# Side-chain requirements for an antibody Fv against a bacterial glutaredoxin

The site studied here, on a glutaredoxin from Pseudomonadota, is a largely helical surface where hydrophobic side chains lie among polar and charged ones. A binder must cover the nonpolar patches without stranding their neighbours away from water or a bonding partner. All structures and binding outcomes below come from computational prediction, with no laboratory measurement.

Target sequence: MAIVTMYYSDSCPFCKNAEKLLLSKGVEVDKIDTQQEPERFADIIAQIGSDSVPQIFIDGKHIGGFDDLSELDMDDELEPMLGLS

Starting Fv: VH: DVQLQESGPSLVKPSQTLSLTCSVTGDTTKAYFVSWIRKFPGNRLEYMGYVTYSGSTYYNPSLKSRISITRDTSKNQYYLDLNSVTTEDTATYYCANWLLEYWGQGTLVTVSA VL: DIVLTQSPATLSVTPGNSVSLSCRASQSIETLLHWYQQKSHESPRLLIKFTSQSVSGIPSRFSGSGSGTDFTLSINSVETEDFGMYFCQQSYDDPYTFGGGTKLEIK

The predicted pose of the binder on its target:
């Protein structure tokens, strides 16, 4: 099982949909609240060049936001990346 | 592929509890997140709630005091309990994964005295 | 709750022609809108997710577009197996809600 990290905010429908998509694969999601950890998120913004949420990492690799996650799933690439058959 | 199948009584009396089972076979990894949806006479669909693999639940507020969704991981079964039913609960009940890609065949439950 | 209004209620079409089905949301739901088909005596079938994303096993003649409040399901060159009910559904806010449906029937 891969380690999945998601930077999110509470009023974020895309964040809720991303979390549900990941949970539907049977993985746990380590959620980091950008409002409660703003310095940690600022480091991520500097690294990736975007302040949008969600921002998803799988085993430390930056996947992107919701659109990136959902495209991986559409292409049948998400499950292998999560370490699922 | 994955198969979901609803089972339970087809007739329930008012004030009783409606209890249904969703059995998952085949590729059970496609059903870690199971939702219940119902379709009323007249083609109205209502999302009832879900349960995740870890056991976390969400219930539609319109049903919150009456609904319970549970699971048994060892059996790959998911359960819907709806308490205190009335004739307005007559509907076809479906289980499905999130995002509703795989659906069971549905089971019609009639609530009648 | 977010209300999804589908129009028309019934759409009659000759096979081979193209059609568009409308779904309008009571507030912006961004792109979090999904389309389902349900034929008589069958379970719903997911056609399009997140407004425009294809679903494995769905013919390419089905496509979706829109954002915000106005969404369209397009069926290019309708086939006889396409007749049935079509529903939109939003995942923007809980509870998820469905539209009232459009019946696609042979002209």
């Amino acid at each position: 099982m891969a380690i999945v990290t998601m930077y999110y905010s509470d009023s974020c429908p895309f964040c809720k949909n991303a979390e549900k998509l990941l949970l539907s694969k049977g993985v746990e999601v380590d959620k980091i609240d950008t409002q409660q950890e703003p310095e940690r998120f600022a480091d991520i913004i500097a690294q990736i060049g975007s302040d949008s949420v969600p921002q998803i990492f799988i085993d430390g690799k930056h996947i992107g936001g919701f659109d990136d996650l959902s495209e991986l799933d559409m292409d049948d690439e998400l499950e292998p990346m999560l370490g699922l058959s | 592929d994955v198969q979901l199948q609803e089972s339970g009584p087809s007739l329930v009396k008012p004030s009783q509890t409606l209890s249904l089972t969703c059995s998952v076979t085949g590729d059970t990894t496609k059903a870690y997140f199971v939702s219940w949806i119902r379709k009323f006479p007249g083609n109205r669909l209502e999302y009832m709630g879900y349960v995740t693999y870890s056991g976390s639940t969400y219930y539609n507020p319109s049903l919150k005091s009456r609904i319970s969704i549970t699971r048994d991981t060892s059996k790959n079964q998911y359960y819907l309990d709806l308490n205190s039913v009335t004739t307005e609960d007559t509907a076809t009940y479906y289980c499905a994964n999130w995002l509703l890609e795989y659906w069971g065949q549905g089971t019609l439950v009639t609530v009648s005295a | 709750d977010i209300v999804l209004t589908q129009s028309p209620a019934t759409l009659s079409v000759t096979p081979g022609n193209s059609v568009s089905l409308s779904c309008r949301a009571s507030q912006s739901i961004e792109t979090l809108l999904h389309w389902y088909q349900q034929k008589s005596h069958e379970s719903p079938r997911l056609l399009i997710k997140f407004t425009s994303q294809s679903v494995s096993g769905i013919p390419s003649r089905f496509s979706g577009s829109g954002s915000g409040t106005d969404f369209t399901l397009s069926i290019n060159s309708v086939e006889t197996e396409d007749f049935g009910m079509y529903f939109c559904q939003q995942s923007y806010d809980d509870p998820y809600t469905f539209g009232g449906g459009t019946k696609l029937e042979i002209k």

Numbering runs sequentially along each chain and follows no antibody scheme. Each candidate is built on, and compared with, the reference: the best design so far, initially the starting Fv.

## 1. Light-chain p.Glu30Asp/p.Asp93Glu

Light-chain Glu30, in CDR-L1, rests against target Phe14, while Asp93, in CDR-L3, has no persistent contact. The pair is predicted to make the Fv bind better and enters the reference. Asp30 still meets target Phe14 and Glu93 stays free. Charge and contacts are unchanged, leaving the gain unexplained.

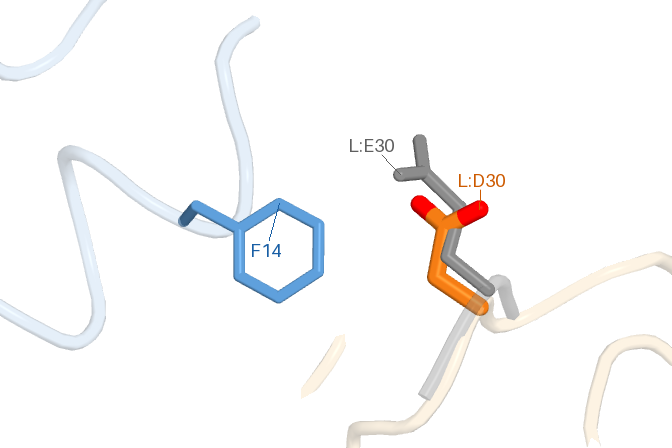
Light-chain p.Glu30Asp beside target Phe14, with the old side chain gray, the new one orange and target residues blue. Throughout, dashed lines are the polar contacts of just the one model drawn; a bond that most other predictions lack is treated as absent in the text.

## 2. Heavy-chain p.Tyr53Leu / light-chain p.Ser54Gly

Heavy-chain Tyr53, in CDR-H2, has no lasting contact, and light-chain Ser54, in CDR-L2, grazes target Met74. Taken together, the replacements appear binding-neutral in the model and are not kept. Neither new residue engages the target, suggesting that both positions are peripheral.

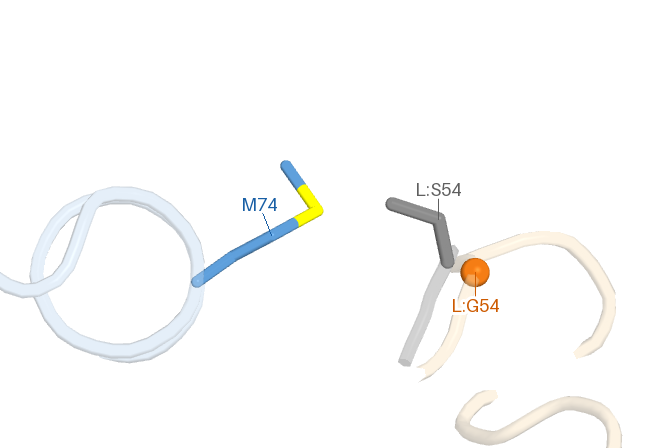
Light-chain p.Ser54Gly near target Met74.

## 3. Light-chain p.Thr31Gly/p.Ser91Leu

Light-chain Thr31 brushes target Phe14, and Ser91, in CDR-L3, hydrogen-bonds to target Asn17 through backbone and side chain. Following the replacements, predicted binding is sharply reduced, and the reference stands. No reliable pose emerges. Leucine lacks the hydroxyl and may crowd target Asn17, although glycine could also loosen CDR-L1.

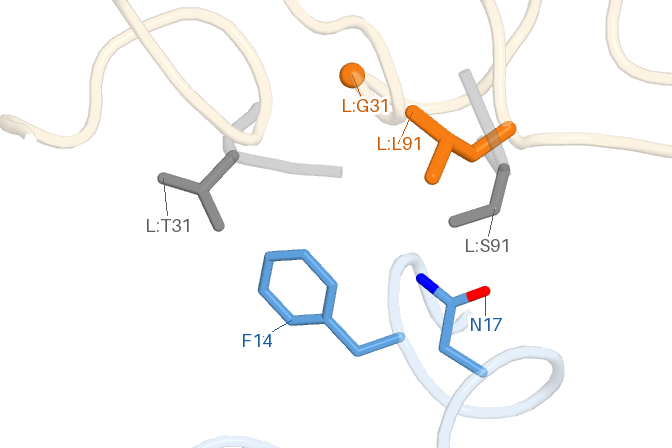
Light-chain p.Ser91Leu/p.Thr31Gly with target Phe14 and Asn17.

## 4. Light-chain p.Leu32Gln/p.Tyr92Phe

Light-chain Leu32, in CDR-L1, lies against target Pro13, Phe14 and Asn17, and Tyr92, in CDR-L3, covers Pro13. Computed affinity stands far below that of the reference, so the candidate is dropped. The complex cannot be placed with confidence. A polar amide plausibly suits the proline and phenylalanine rings poorly, but the lost tyrosine hydroxyl may contribute.

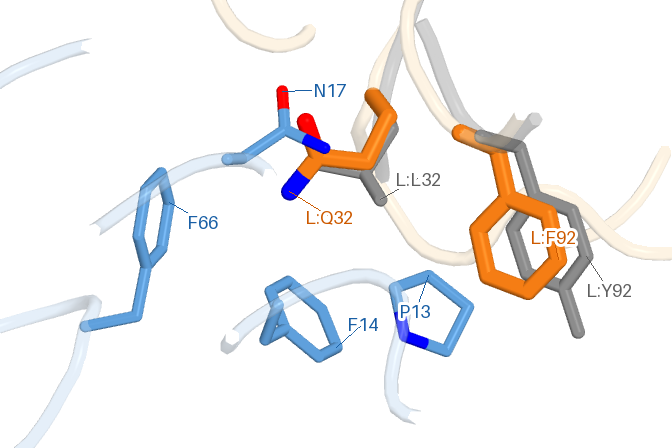
Light-chain p.Leu32Gln/p.Tyr92Phe laid onto the earlier pose, with target Pro13, Phe14, Asn17 and Phe66.

## 5. Light-chain p.Leu32Trp/p.Tyr96Asp

Light-chain Leu32 covers target Pro13, Phe14 and Asn17, while Tyr96, in CDR-L3, hydrogen-bonds to target Lys20. Owing to this pair, the modelled interaction is severely undermined, and neither replacement is retained.

The Fv shifts: light-chain Trp32 now meets target Lys16, Glu19, Lys20 and Leu23, and Asp96 only skims Lys20. The heavy-chain Lys30 salt bridge to target Glu79 disappears, as does the packing of heavy-chain Tyr32 on target Ser24 and heavy-chain Phe33 on target Lys20. The indole may be too large for the leucine's place, though the aspartate's role is not isolated.

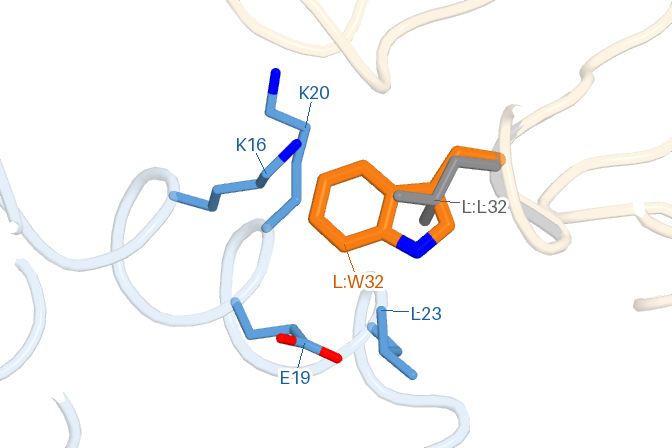
Light-chain p.Leu32Trp with target Lys16, Glu19, Lys20 and Leu23, the old binder laid onto the new pose.

## 6. Heavy-chain p.Tyr32Ser/p.Phe33Tyr

In CDR-H1, heavy-chain Tyr32 lies across target Ser24, Lys25 and Gly26, and Phe33 against target Lys20 and Ser24. These replacements are expected to make the Fv bind much worse and are discarded. No dependable arrangement is found. Serine gives up a broad ring surface, while the hydroxyl added at position 33 may lack room or a partner.

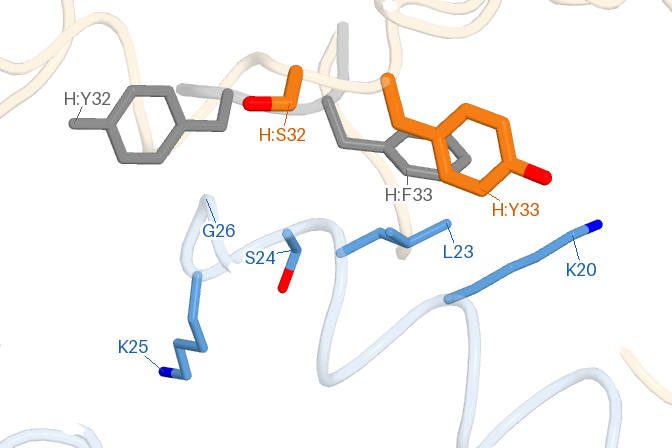
Heavy-chain p.Phe33Tyr/p.Tyr32Ser with target Lys20, Leu23, Ser24, Lys25 and Gly26.

## 7. Heavy-chain p.Tyr32Lys / light-chain p.Tyr92Phe

Heavy-chain Tyr32 spans target Ser24 to Gly26, and light-chain Tyr92 contacts target Pro13. The combination appears to disfavor binding strongly in the prediction and is set aside. The pose is uncertain. Lysine swaps a flat ring for a flexible cation near target Lys25, a likely mismatch. However, light-chain p.Tyr92Phe also accompanies the loss in candidate 4 and could contribute to both.

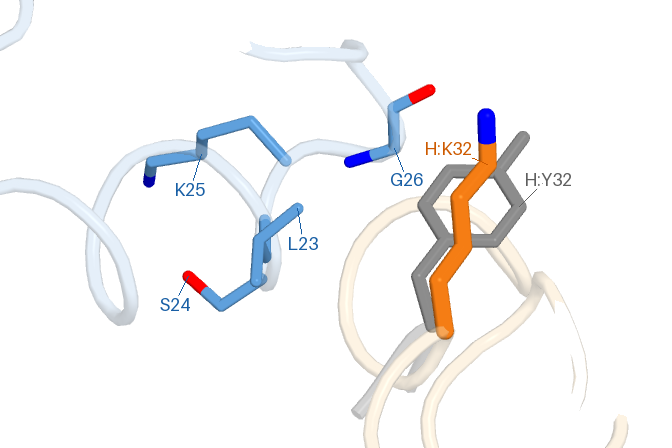
Heavy-chain p.Tyr32Lys laid onto the earlier pose, with target Leu23, Ser24, Lys25 and Gly26.

## 8. Heavy-chain p.Thr52Leu/p.Trp98Tyr

Heavy-chain Thr52, in CDR-H2, just reaches target Leu23, while Trp98, in CDR-H3, packs against target Asn17, Lys20, Leu21 and Ser24. Following the replacements, computed binding is essentially unaltered, as is the reference. Leu52 remains marginal, and Tyr98 keeps the packing except at target Asn17. A smaller aromatic ring seems sufficient here.

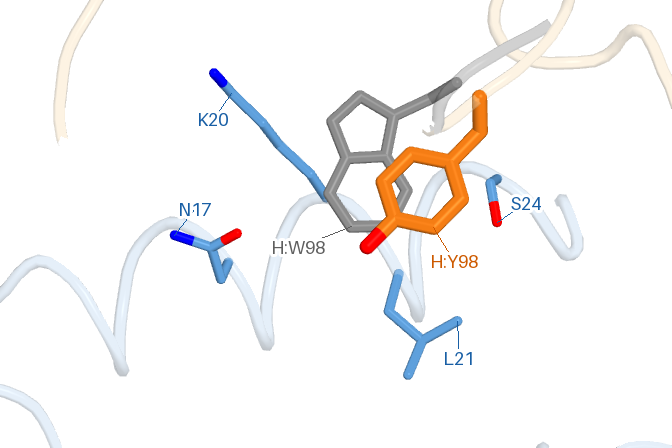
Heavy-chain p.Trp98Tyr with target Asn17, Lys20, Leu21 and Ser24.

## 9. Heavy-chain p.Thr52Val/p.Ser56Gly

In CDR-H2, heavy-chain Thr52 grazes target Leu23 and Ser56 makes no regular contact. Predicted affinity stands above that of the reference, which this candidate now becomes. Val52 touches target Leu23 just as lightly and Gly56 is free, so contacts do not explain the gain. Valine keeps threonine's branched shape without its polarity, and glycine may ease the loop's turn; either could help.

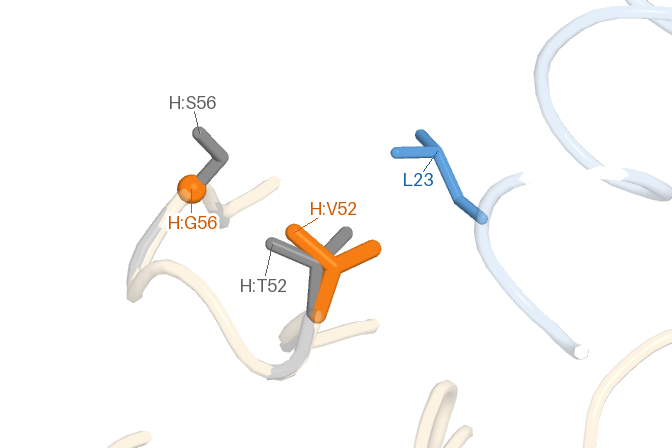
Heavy-chain p.Thr52Val/p.Ser56Gly with target Leu23.

## 10. Heavy-chain p.Phe33Asp/p.Val52Met

Heavy-chain Phe33 rests on target Lys20 and Ser24, and Val52 borders target Leu23. Due to these replacements, the computed interaction is badly undermined, and the candidate is rejected. No credible pose remains. Aspartate could in principle pair with the lysine, but probably cannot replace a ring lying along its hydrocarbon stem. The methionine's share is unknown.

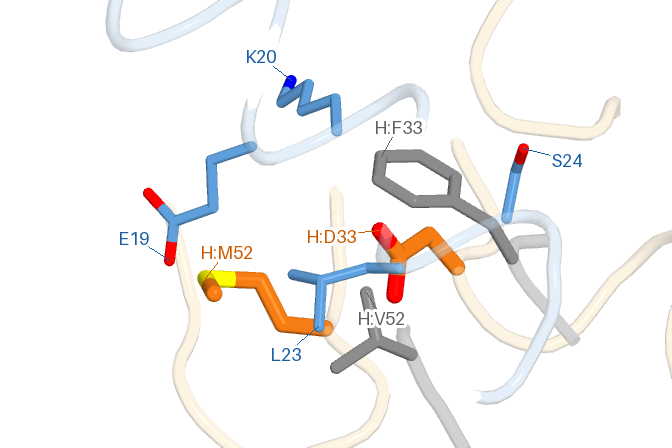
Heavy-chain p.Phe33Asp/p.Val52Met with target Glu19, Lys20, Leu23 and Ser24.

## 11. Heavy-chain p.Tyr32Phe / light-chain p.Ser91Gly

Heavy-chain Tyr32 covers target Ser24 to Gly26, and light-chain Ser91 hydrogen-bonds to target Asn17. The pair is predicted to make the Fv bind no differently and is not adopted.

Phe32 preserves the ring's contacts, and Gly91 retains backbone hydrogen bonding. Target Asn17 loses its bond to the serine side chain and its packing with heavy-chain Trp98 and light-chain Leu32. Both hydroxyls seem dispensable, which suggests that any harm from light-chain Leu91 in candidate 3 reflects bulk.

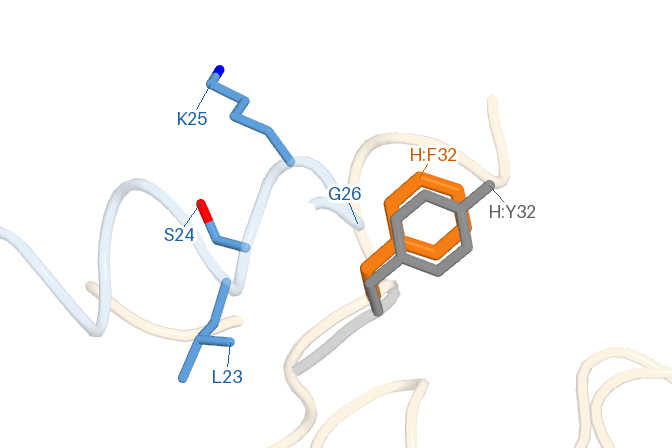
Heavy-chain p.Tyr32Phe with target Leu23, Ser24, Lys25 and Gly26.

## 12. Light-chain p.Phe50Val/p.Ser91Thr

Light-chain Phe50, in CDR-L2, packs against target Phe66, while Ser91 bonds to target Asn17. Jointly, the replacements appear highly unfavorable to modelled binding and are not carried forward. The model settles on no trustworthy pose. Valine forfeits ring-to-ring packing, and threonine's extra methyl may crowd a position that accepts serine or glycine.

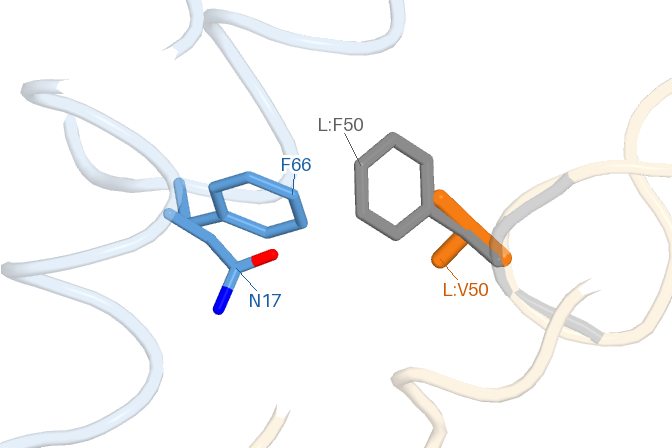
Light-chain p.Phe50Val laid onto the earlier pose, with target Asn17 and Phe66.

## 13. Heavy-chain p.Phe33Leu / light-chain p.Phe50Lys

Heavy-chain Phe33 meets target Lys20 and Ser24, and light-chain Phe50 meets target Phe66. Following their replacement, expected binding is greatly reduced, leaving the reference in place. New contacts cannot be assigned reliably. Leucine stays hydrophobic but is not flat, and lysine brings charge to a nonpolar contact; either lost ring could account for the result.

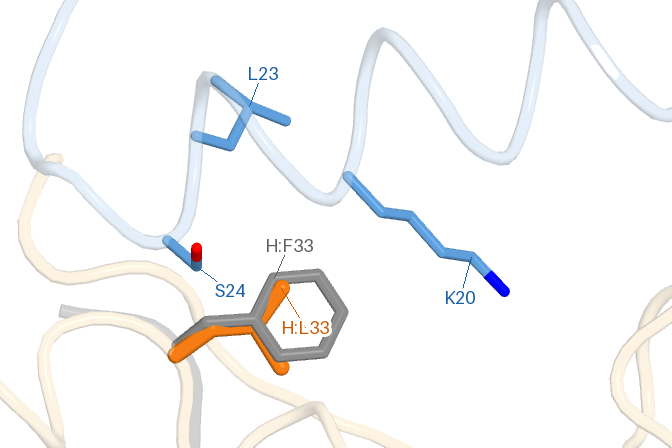
Heavy-chain p.Phe33Leu with target Lys20, Leu23 and Ser24.

## 14. Heavy-chain p.Phe33Trp / light-chain p.Leu32Asn

Heavy-chain Phe33 sits on target Lys20 and Ser24, and light-chain Leu32 on target Pro13, Phe14 and Asn17. Modelled affinity falls well below that of the reference, and the pair is discarded. The binding geometry is unresolved. Tryptophan may overfill its site, while asparagine has roughly leucine's shape without its hydrophobicity.

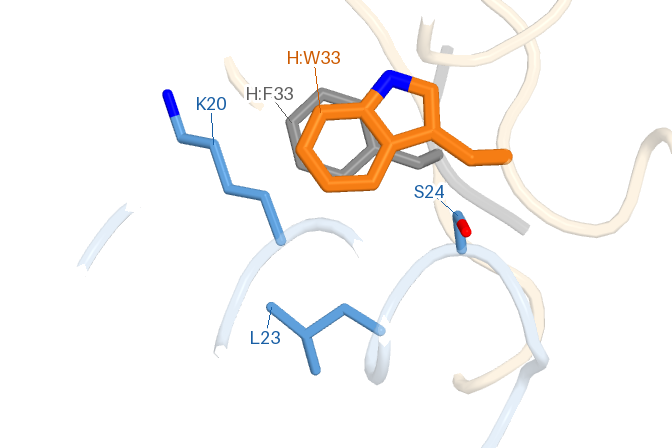
Heavy-chain p.Phe33Trp with target Lys20, Leu23 and Ser24.

## 15. Heavy-chain p.Thr28Val / light-chain p.Tyr96Ser

Heavy-chain Thr28, in CDR-H1, has no stable contact, whereas light-chain Tyr96 hydrogen-bonds to target Lys20. With these replacements, the predicted interaction is reinforced, and the candidate becomes the reference.

Neither Val28 nor Ser96 holds a contact, so the source of the gain is unclear. The tyrosine's hydrogen bond seems expendable, perhaps because light-chain Asp94 still forms a salt bridge with target Lys20. Losing that bond is therefore unlikely to explain candidate 5 by itself.

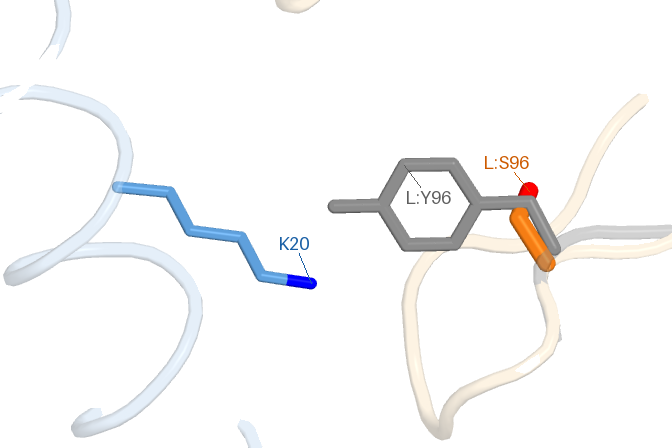
Light-chain p.Tyr96Ser near target Lys20.

## 16. Heavy-chain p.Tyr50Phe/p.Trp98Met

Heavy-chain Tyr50, in CDR-H2, lies against target Lys20, and Trp98 against target Asn17, Lys20 and Leu21. The pair is computed to make the Fv bind far worse and is not retained. No convincing pose results. Flexible methionine may lack the flat face that tryptophan and tyrosine offer, although the missing hydroxyl at position 50 could also matter.

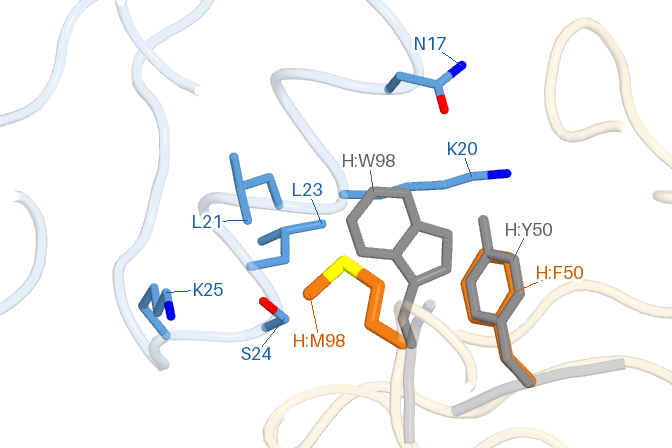
Heavy-chain p.Trp98Met/p.Tyr50Phe laid onto the earlier pose, with target Asn17, Lys20, Leu21, Leu23, Ser24 and Lys25.

## 17. Heavy-chain p.Tyr32Pro/p.Trp98Lys

Heavy-chain Tyr32 covers target Ser24 to Gly26, and Trp98 covers target Asn17, Lys20 and Leu21. Together, the replacements appear to disfavor predicted binding heavily, and the reference is unchanged. The Fv has no well-defined placement. Proline may distort CDR-H1, lysine may be repelled by target Lys20, and each removes an aromatic surface.

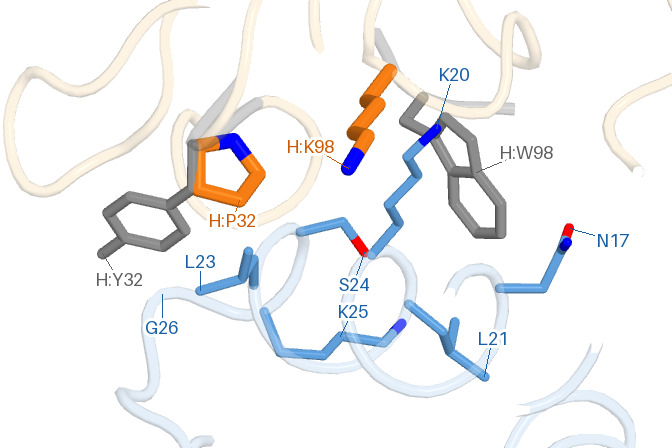
Heavy-chain p.Trp98Lys/p.Tyr32Pro laid onto the earlier pose, with target Asn17, Lys20, Leu21, Leu23, Ser24, Lys25 and Gly26.

## The best design and what the predictions favor

Candidate 15 is the best overall, with a confidently modelled interface and predicted binding far better than at the start. It carries heavy-chain p.Thr28Val/p.Thr52Val/p.Ser56Gly and light-chain p.Glu30Asp/p.Asp93Glu/p.Tyr96Ser.

Final Fv: VH: DVQLQESGPSLVKPSQTLSLTCSVTGDVTKAYFVSWIRKFPGNRLEYMGYVVYSGGTYYNPSLKSRISITRDTSKNQYYLDLNSVTTEDTATYYCANWLLEYWGQGTLVTVSA VL: DIVLTQSPATLSVTPGNSVSLSCRASQSIDTLLHWYQQKSHESPRLLIKFTSQSVSGIPSRFSGSGSGTDFTLSINSVETEDFGMYFCQQSYEDPSTFGGGTKLEIK

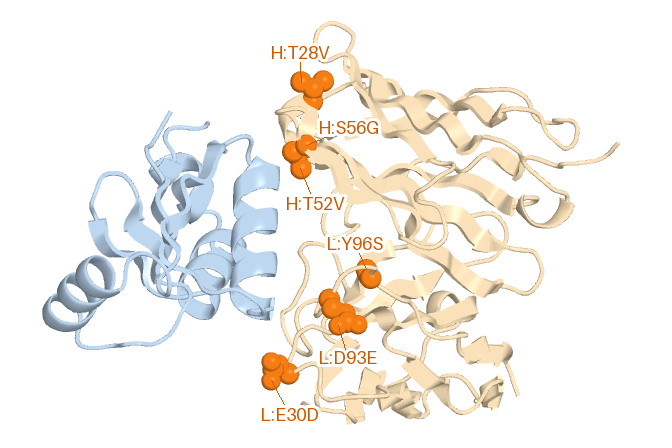
The final complex, with the target pale blue, the binder pale orange and side chains that differ from the start as orange spheres.

Because replacements come in pairs, preferences at single positions are inferences. On the heavy chain, the predictions favor aromatic rings along the target from Asn17 to Gly26: tyrosine or phenylalanine at 32, phenylalanine at 33, and tryptophan or tyrosine at 98, with Tyr50 retained beside target Lys20.

On the light chain, they favor Leu32 over target Pro13 and Phe14, Phe50 against target Phe66, Tyr92 on target Pro13, and a residue no larger than serine at 91, bonding through its backbone to target Asn17. Polar contacts present in both the starting and final designs, though never varied, link heavy-chain Lys30 to target Glu79, light-chain Asp94 to target Lys20, and light-chain Gln53 to target Ser70.

The predictions argue against exchanging the contacting rings at heavy-chain 32, 33 and 98 or light-chain 50 for non-aromatic residues, enlarging heavy-chain 33 or light-chain 91, and putting a polar or bulky residue at light-chain 32. They favor preserving this core while making conservative or size-reducing replacements around its edge.